The target is protein HOC11_00465.

Target sequence: MVSFDDAKSLIDLARNSITTVFNKKSIDFTDSKIFSDMQGVFVTLHKLEKLRGCIGYPRAYYPLYEGVIRAARAAAFEDPRFPKVTSDELEDITIEISILTVPKKIEVDEHSQYPHLINIGKDGLIISKGNNSGLLLPQVFVEHNCTPVQALEFTCQKAGLHNDAWKDDEVEIQKFQSQVFKEEEPHGKIIEVM

Starting minibinder: MTITEPETNDPGFTKAKDFRNDDGHLIRIEKYDDEELLVTTVYVWVEVNGKQRLSYGIVYRNGEFEVVKFIPDDEALFEQ

Backbone model:
């Protein structure tokens, strides 16, 4: 579990990861190496309370500090839905981090059991079949008042699969939880939102 | 397919190429050191409610799988 002080340090790291690209400087992450646990992470950027970029690595390929650096830069500069963030924009951007538990396969005897094993308000989902994969964060299901079946259906669609694909034996369904911390305003107070 | 060469903001690379399909969707980024291709990201688009939406990107370094990056928010999934 990431503490509130740790979350502030990680958000500062995320912001510095972006500013050092503009300044063409190497990022100093020496003090951040204490966050060395292998954890998944997403960085979300908002501008005027609208999504500006969101990229992440749900599987634990990196130590947390490295995941934060990479996710922050990807959200700012490599989210194809948006133009690259500019130096001037960054002062209007709030940063949110989502720190994930290791995703675990949901094991069932029958597909009808899946909805009963999904806790809306706690669980995020990853659904995969072959090269088709999709992920939705727990807060998305809350924001849209999803039932467990709807969460399954929407995550199938995110994976590019039919909405009933969660009933397919060849589909893998994983769940995870996250802690979510964000700035209330640029450079402002950090709050925990999940 | 349209190919552009945006300015690189990543100090580890000297050149980047963006590949867009005929609908203008970014489907691949290539990053180079001089003429050596070091990193490729392939973006996977899916159809949701009759519209193309970005799902995830597969990152390859030196021709080998490195990581999958996910784009988790997509309001189009929730439009009626």
């Amino acid at each position: 579990m990431v503490s509130f002080d740790d979350a502030k340090s990680l958000i500062d790291l995320a912001r510095n990861s972006i500013t050092t690209v503009f300044n063409k400087k190497s990022i100093d992450f020496t003090d951040s190496k204490i966050f060395s646990d292998m954890q998944g992470v997403f960085v979300t950027l908002h501008k005027l309370e609208k999504l500006r970029g969101c990229i992440g690595y749900p599987r634990a390929y990196y130590p947390l500090y490295e995941g934060v650096i990479r996710a922050a830069r990807a959200a700012a500069f490599e989210d194809p839905r948006f133009p690259k963030v500019t130096s001037d924009e960054l002062e209007d951007i709030t940063i949110e981090i989502s720190i994930l538990t290791v995703p675990k396969k949901i094991e069932v005897d029958e597909h009808s059991q899946y909805p009963h094993l999904i806790n809306i308000g706690k669980d995020g989902l990853i659904i995969s079949k072959g090269n088709n994969s999709g992920l939705l964060l727990p807060q998305v299901f809350v924001e849209h008042n999803c039932t467990p079946v709807q969460a399954l259906e929407f995550t199938c669609q995110k994976a590019g699969l039919h909405n009933d694909a969660w009933k397919d034996d060849e589909v893998e369904i994983q769940k995870f939880q996250s802690q979510v911390f964000k700035e209330e305003e640029p450079h402002g107070k950090i709050i925990e939102v999940m | 397919m349209t190919i552009t060469e945006p300015e690189t903001n990543d100090p580890g690379f000297t050149k980047a190429k963006d590949f867009r399909n005929d609908d203008g969707h970014l489907i691949r980024i290539e990053k180079y050191d001089d003429e050596e291709l070091l990193v490729t990201t392939v973006y996977v688009w899916v159809e949701v409610n009759g519209k193309q939406r970005l799902s995830y990107g597969i990152v390859y370094r030196n021709g080998e799988f490195e990581v999958v990056k996910f784009i988790p928010d997509d309001e189009a999934l929730f439009e009626q």

All structures and binding effects here are computed predictions, not measurements.

## Round 1: positions 9, 66 and 77

Asn9Gly, Glu66Phe and Leu77Ser give a design far inferior to the start by the score. Originally, binder Asn9 rests on target Val21, binder Glu66 only grazes the surface, and binder Leu77 lies against target Leu136, Gln157 and Lys158. Losing that hydrophobic leucine may hurt, but the variant cannot be placed reliably, and no single mutation can be blamed.

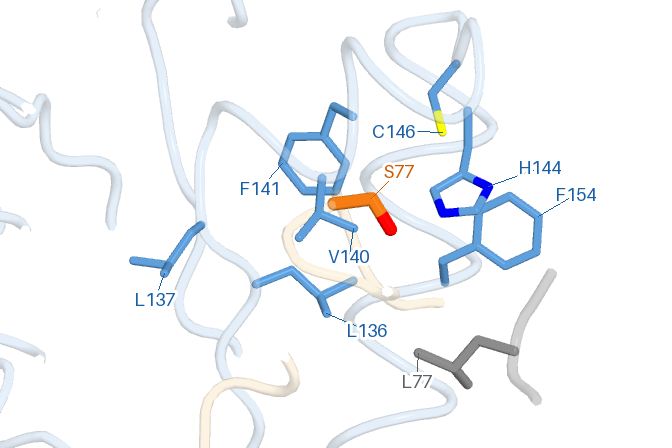
Leu77Ser, overlaid on the earlier pose near target Leu136 and Phe154, with the old side chain gray, the new one orange and target residues blue. Throughout, dashed lines are the polar contacts of just the one model drawn; the description keeps to bonds found in a majority of the models.

## Round 2: positions 10 and 67

With Asp10Glu and Val67Ala, the binder is far superior by the score and becomes the running best. Its Asp10 has no stable partner, whereas the longer glutamate forms a salt bridge with target Arg73, despite approaching target Glu78. On strand 6, alanine keeps valine's contacts with target Tyr57, Tyr61 and Tyr62, perhaps fitting this aromatic patch more easily. Either mutation could carry the gain.

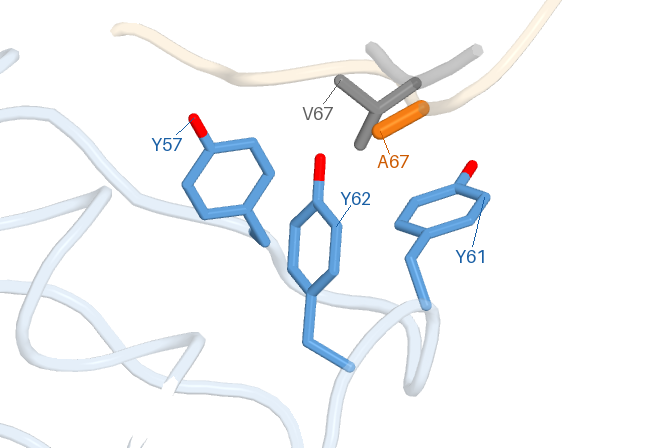
Val67Ala beside target Tyr57, Tyr61 and Tyr62.

## Round 3: position 54

Leu54Val alone is superior by the score and is carried forward. Both residues touch target Pro80 and make a backbone hydrogen bond to target Lys158, but valine also meets target Arg81, and binder Trp45 now reaches that proline. Beta-branched residues favor strands, so valine may help shape strand 5 for this surface.

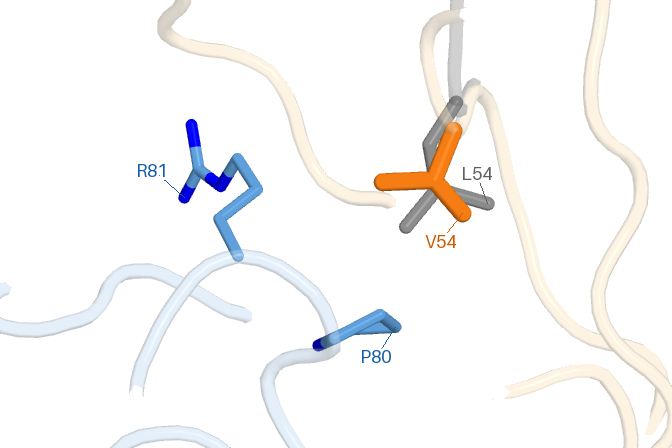
Leu54Val beside target Pro80 and Arg81.

## Round 4: positions 49 and 54

Pairing Asn49Gln with Val54Leu is inferior to the running best by the score. Binder position 49 only brushes target Gln157 either way, while leucine gives up the packing against target Arg81. Given round 3, the reversal at position 54 is the likelier cause.

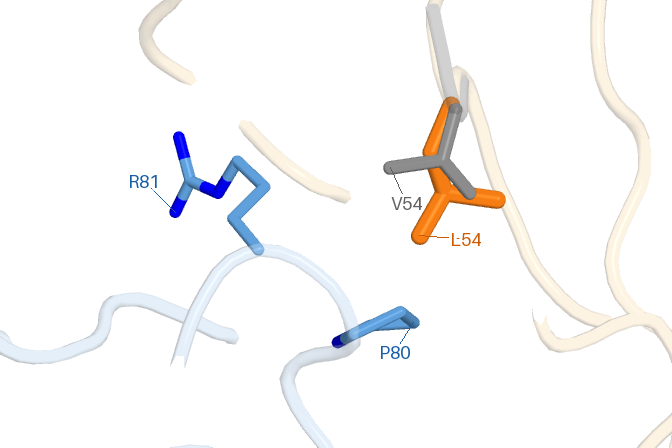
Val54Leu next to target Pro80 and Arg81.

## Round 5: positions 55, 69 and 78

Ser55Thr, Lys69Met and Phe78Leu leave the score about level and are not kept. Threonine retains a hydrogen bond to target Ser133 but loses one to target Lys158. Methionine still lies on target Ile55 and Tyr57, without lysine's salt bridge to target Glu78. Leucine, like phenylalanine, covers target Val140, His144 and Phe154. The preserved packing may explain the tolerance.

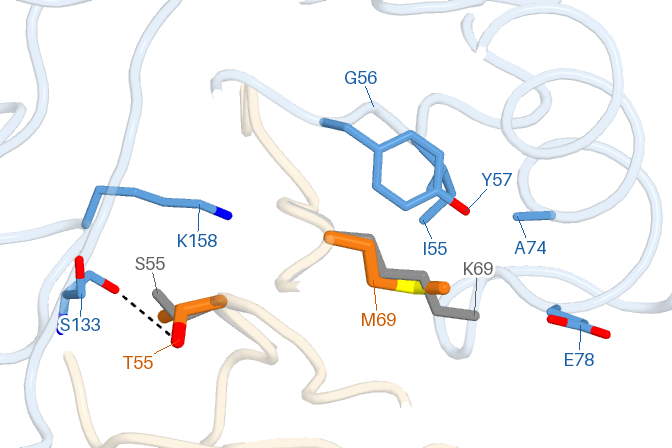
Lys69Met and Ser55Thr with target Ile55, Tyr57, Glu78, Ser133 and Lys158.

## Round 6: positions 54, 70 and 78

By the score, Val54Leu with Phe70Tyr and Phe78Leu is inferior. Tyrosine keeps the ring's contacts, including target Phe42, Pro58 and Leu135, and adds a hydrogen bond to target Ser133. However, binder Leu54 again loses target Arg81, and binder Leu78 now holds only target His144. The leucines could account for the decline, so tyrosine's own effect is unresolved.

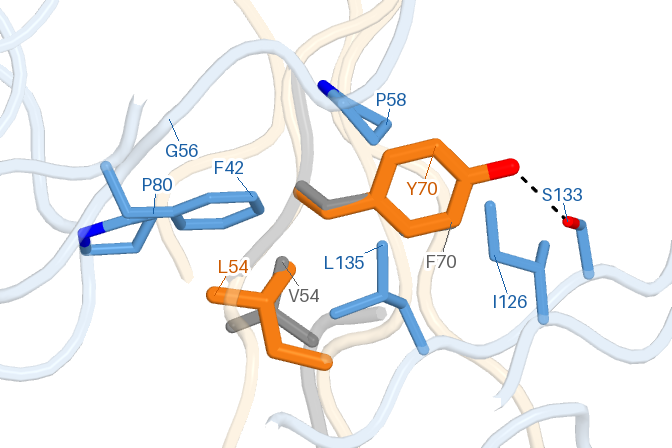
Phe70Tyr and Val54Leu with target Phe42, Pro58, Pro80, Ser133 and Leu135.

## Round 7: positions 54 and 74

Val54Glu and Asp74Glu together prove inferior by the score. Binder Glu54 keeps valine's contacts and gains a salt bridge to target Arg81, but sits near the negative target Asp79. Binder Glu74 touches target Lys158 without aspartate's salt bridge. Repulsion, weaker strand preference or the lost charge pair could each contribute.

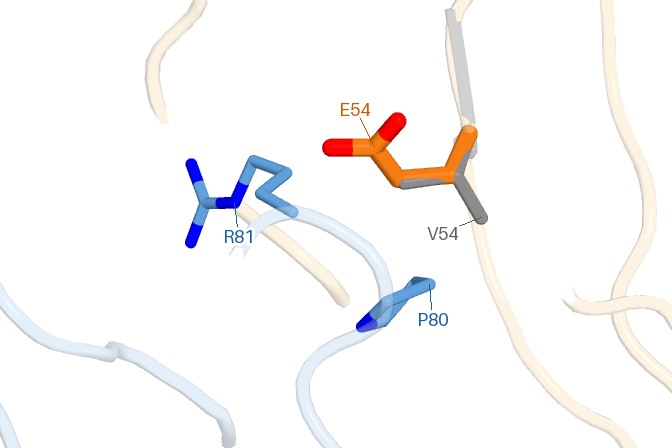
Val54Glu near target Pro80 and Arg81.

## Round 8: position 56

Tyr56Arg scores on a par with the running best, which stands. Arginine keeps tyrosine's hydrogen bond to the backbone of target Asn131 and adds one to that of target Ser133. Binder Ser55 loses its own bond there, so the exchange may cancel out.

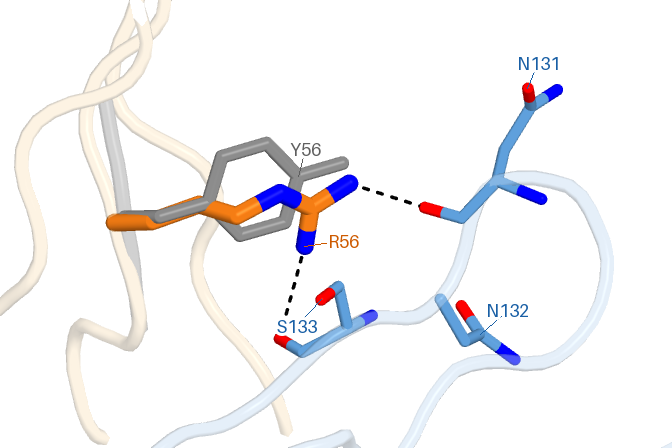
Tyr56Arg alongside target Asn131, Asn132 and Ser133.

## Round 9: position 68

Val68Glu makes little difference to the score and is set aside. This strand 6 position trades a backbone hydrogen bond to target Tyr61 for a salt bridge with target Arg59. Charge pairs compete with water, which may limit the benefit.

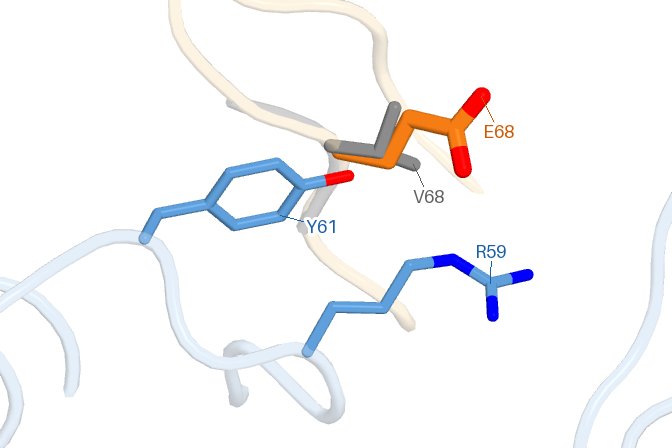
Val68Glu with target Arg59 and Tyr61.

## Round 10: position 26

Leu26Met roughly ties by the score, so leucine stays. Both side chains reach from a binder loop onto target Pro80, suggesting that either hydrophobic residue serves.

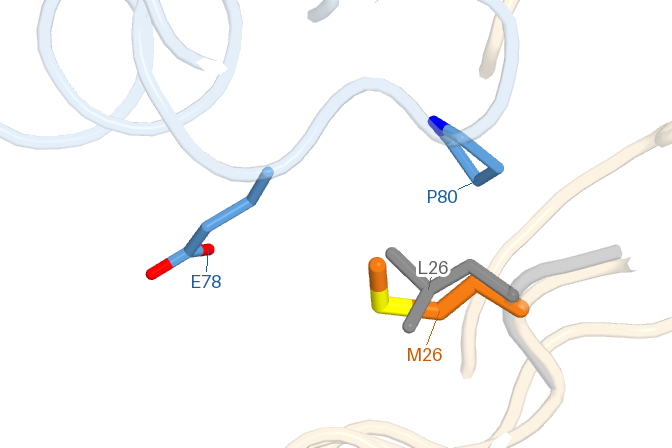
Leu26Met near target Glu78 and Pro80.

## Round 11: position 68

The score is essentially unchanged by Val68Ala, which is not adopted. Alanine loses the backbone hydrogen bond to target Tyr61 and only skims the surface. Together with round 9, this suggests the side chain here matters little.

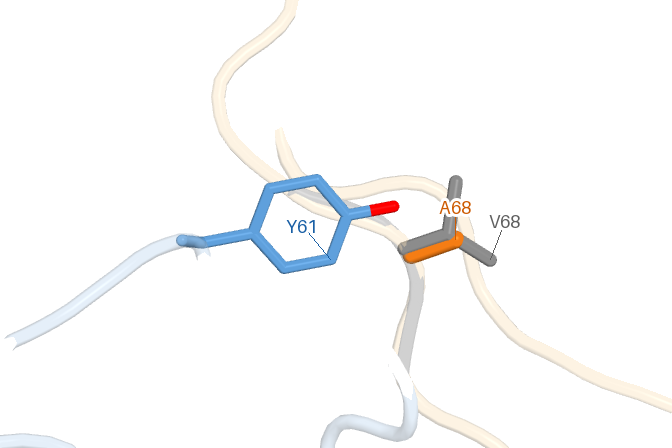
Val68Ala beside target Tyr61.

## Round 12: positions 74 and 77

Asp74Gln and Leu77Trp come out about even by the score, leaving the running best in place. Glutamine exchanges the salt bridge to target Lys158 for contact with target Leu51. Tryptophan stays against target Gln157 and Lys158 but leaves target Leu136 and Phe154. This binder loop appears to accommodate extra bulk without profiting from it.

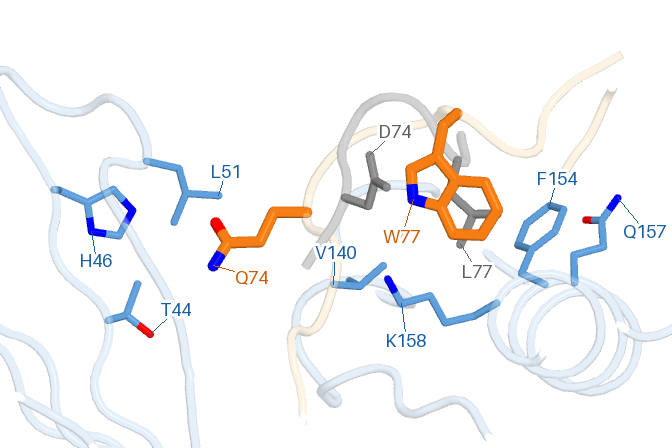
Leu77Trp and Asp74Gln with target Leu51, Phe154, Gln157 and Lys158.

## Round 13: positions 6, 53 and 56

Pro6Tyr, Arg53Ile and Tyr56Arg are together superior by the score, and all enter the running best. Binder Tyr6 keeps proline's contact with target Lys84 and adds a hydrogen bond to it. Binder Ile53 settles against target Lys158, plausibly along its hydrocarbon stem, where the like-charged arginine makes no lasting contact. Binder Arg56 repeats its bonds from round 8. Since it is neutral alone, the gain probably involves position 6, position 53 or both.

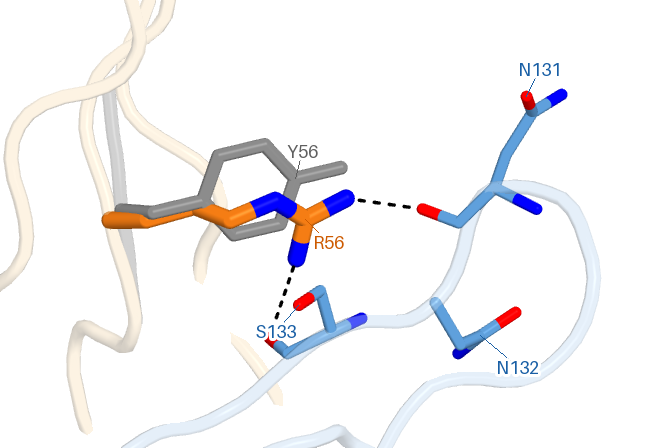
Tyr56Arg with target Asn131, Asn132 and Ser133.

## Round 14: positions 70 and 78

A variant carrying Phe70Ile and Phe78Lys is inferior by the score. Isoleucine preserves the backbone pairing with target Gly56 and contacts with target Phe42, Pro58 and Leu135, but no longer reaches target Ser133 and Gly134. Lysine leaves target Val140 and Phe154 and hardly meets target His144. Both mutations reduce packing, a plausible cause, though their shares are unknown.

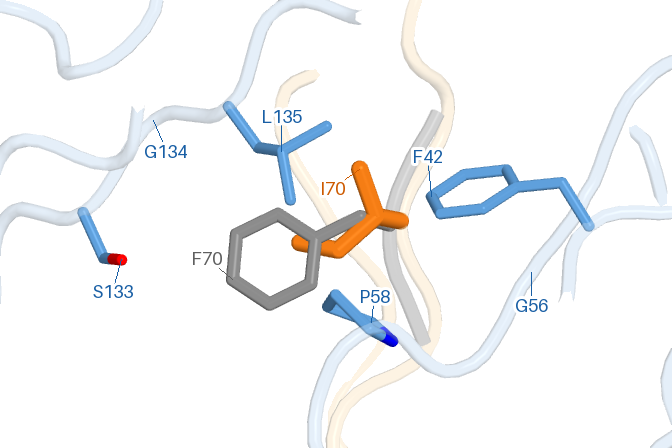
Phe70Ile among target Phe42, Gly56, Pro58, Ser133, Gly134 and Leu135.

## Round 15: positions 55, 68 and 75

Ser55Ala, Val68Ala and Glu75Ser yield a comparable score and are not retained. Binder positions 55 and 68 make only glancing contact before and after. Serine at 75 removes a negative charge near target Glu143, with no evident benefit in this combination.

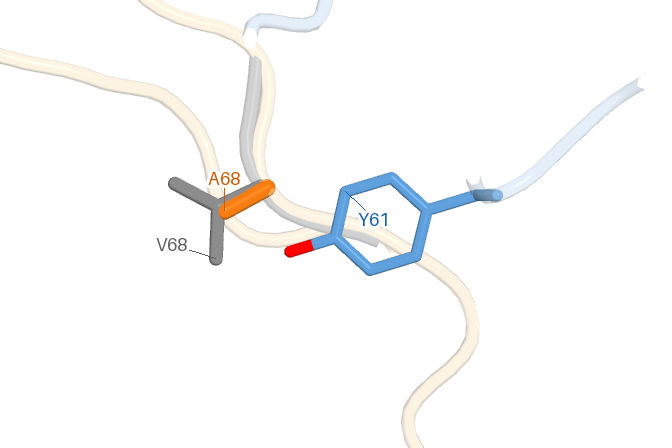
Val68Ala near target Tyr61.

## Round 16: positions 10, 31 and 43

Glu10Asp, Lys31Leu and Tyr43Pro make the design inferior by the score. Aspartate forms a salt bridge with target Arg73 but lacks glutamate's packing against it and target Val21. Target Glu78 loses both its salt bridge with binder Lys31 and the hydrogen bond from binder Tyr43 to its backbone. Proline still touches target Pro80 but, lacking a backbone NH, may disturb strand 4. These effects cannot be separated.

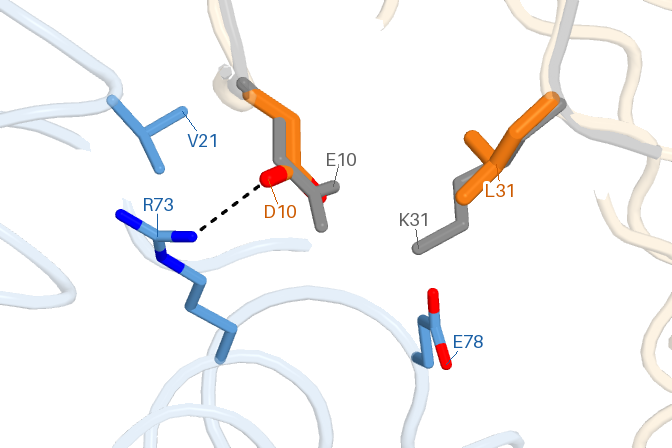
Glu10Asp and Lys31Leu with target Val21, Arg73 and Glu78.

## The best design and what the target favors

The round 13 design is best overall, far superior to the start by the score, with a confidently predicted interface. It carries Pro6Tyr, Asp10Glu, Arg53Ile, Leu54Val, Tyr56Arg and Val67Ala.

Final sequence: MTITEYETNEPGFTKAKDFRNDDGHLIRIEKYDDEELLVTTVYVWVEVNGKQIVSRGIVYRNGEFEAVKFIPDDEALFEQ

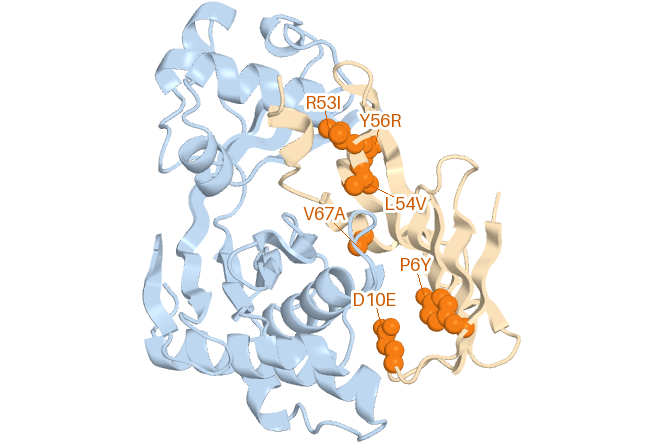
The final complex, with the target pale blue, the binder pale orange and side chains that differ from the start as orange spheres.

The predictions favor an interface built on binder strand 6 and the following loop. An aromatic ring at 70 lies among target Phe42, Pro58 and Leu135, its backbone paired with target Gly56, while hydrophobic residues at 77 and 78 cover the patch around target Phe154. On strand 5, valine at 54, against target Pro80 and Arg81, is the only gain tied to a single mutation.

Other preferences are supported only in groups: a small residue at 67 with glutamate at 10, and tyrosine at 6 with isoleucine at 53 and arginine at 56. Binder positions 26, 55, 56 and 68 tolerate the alternatives tried.

The predictions disfavor leucine at 54 and, less certainly, glutamate there, isoleucine at 70, serine at 77, lysine at 78, and removing the bonds from binder Lys31 and Tyr43 to target Glu78. Across these variants, preserving close packing looks more dependable for predicted binding than adding a salt bridge or hydrogen bond.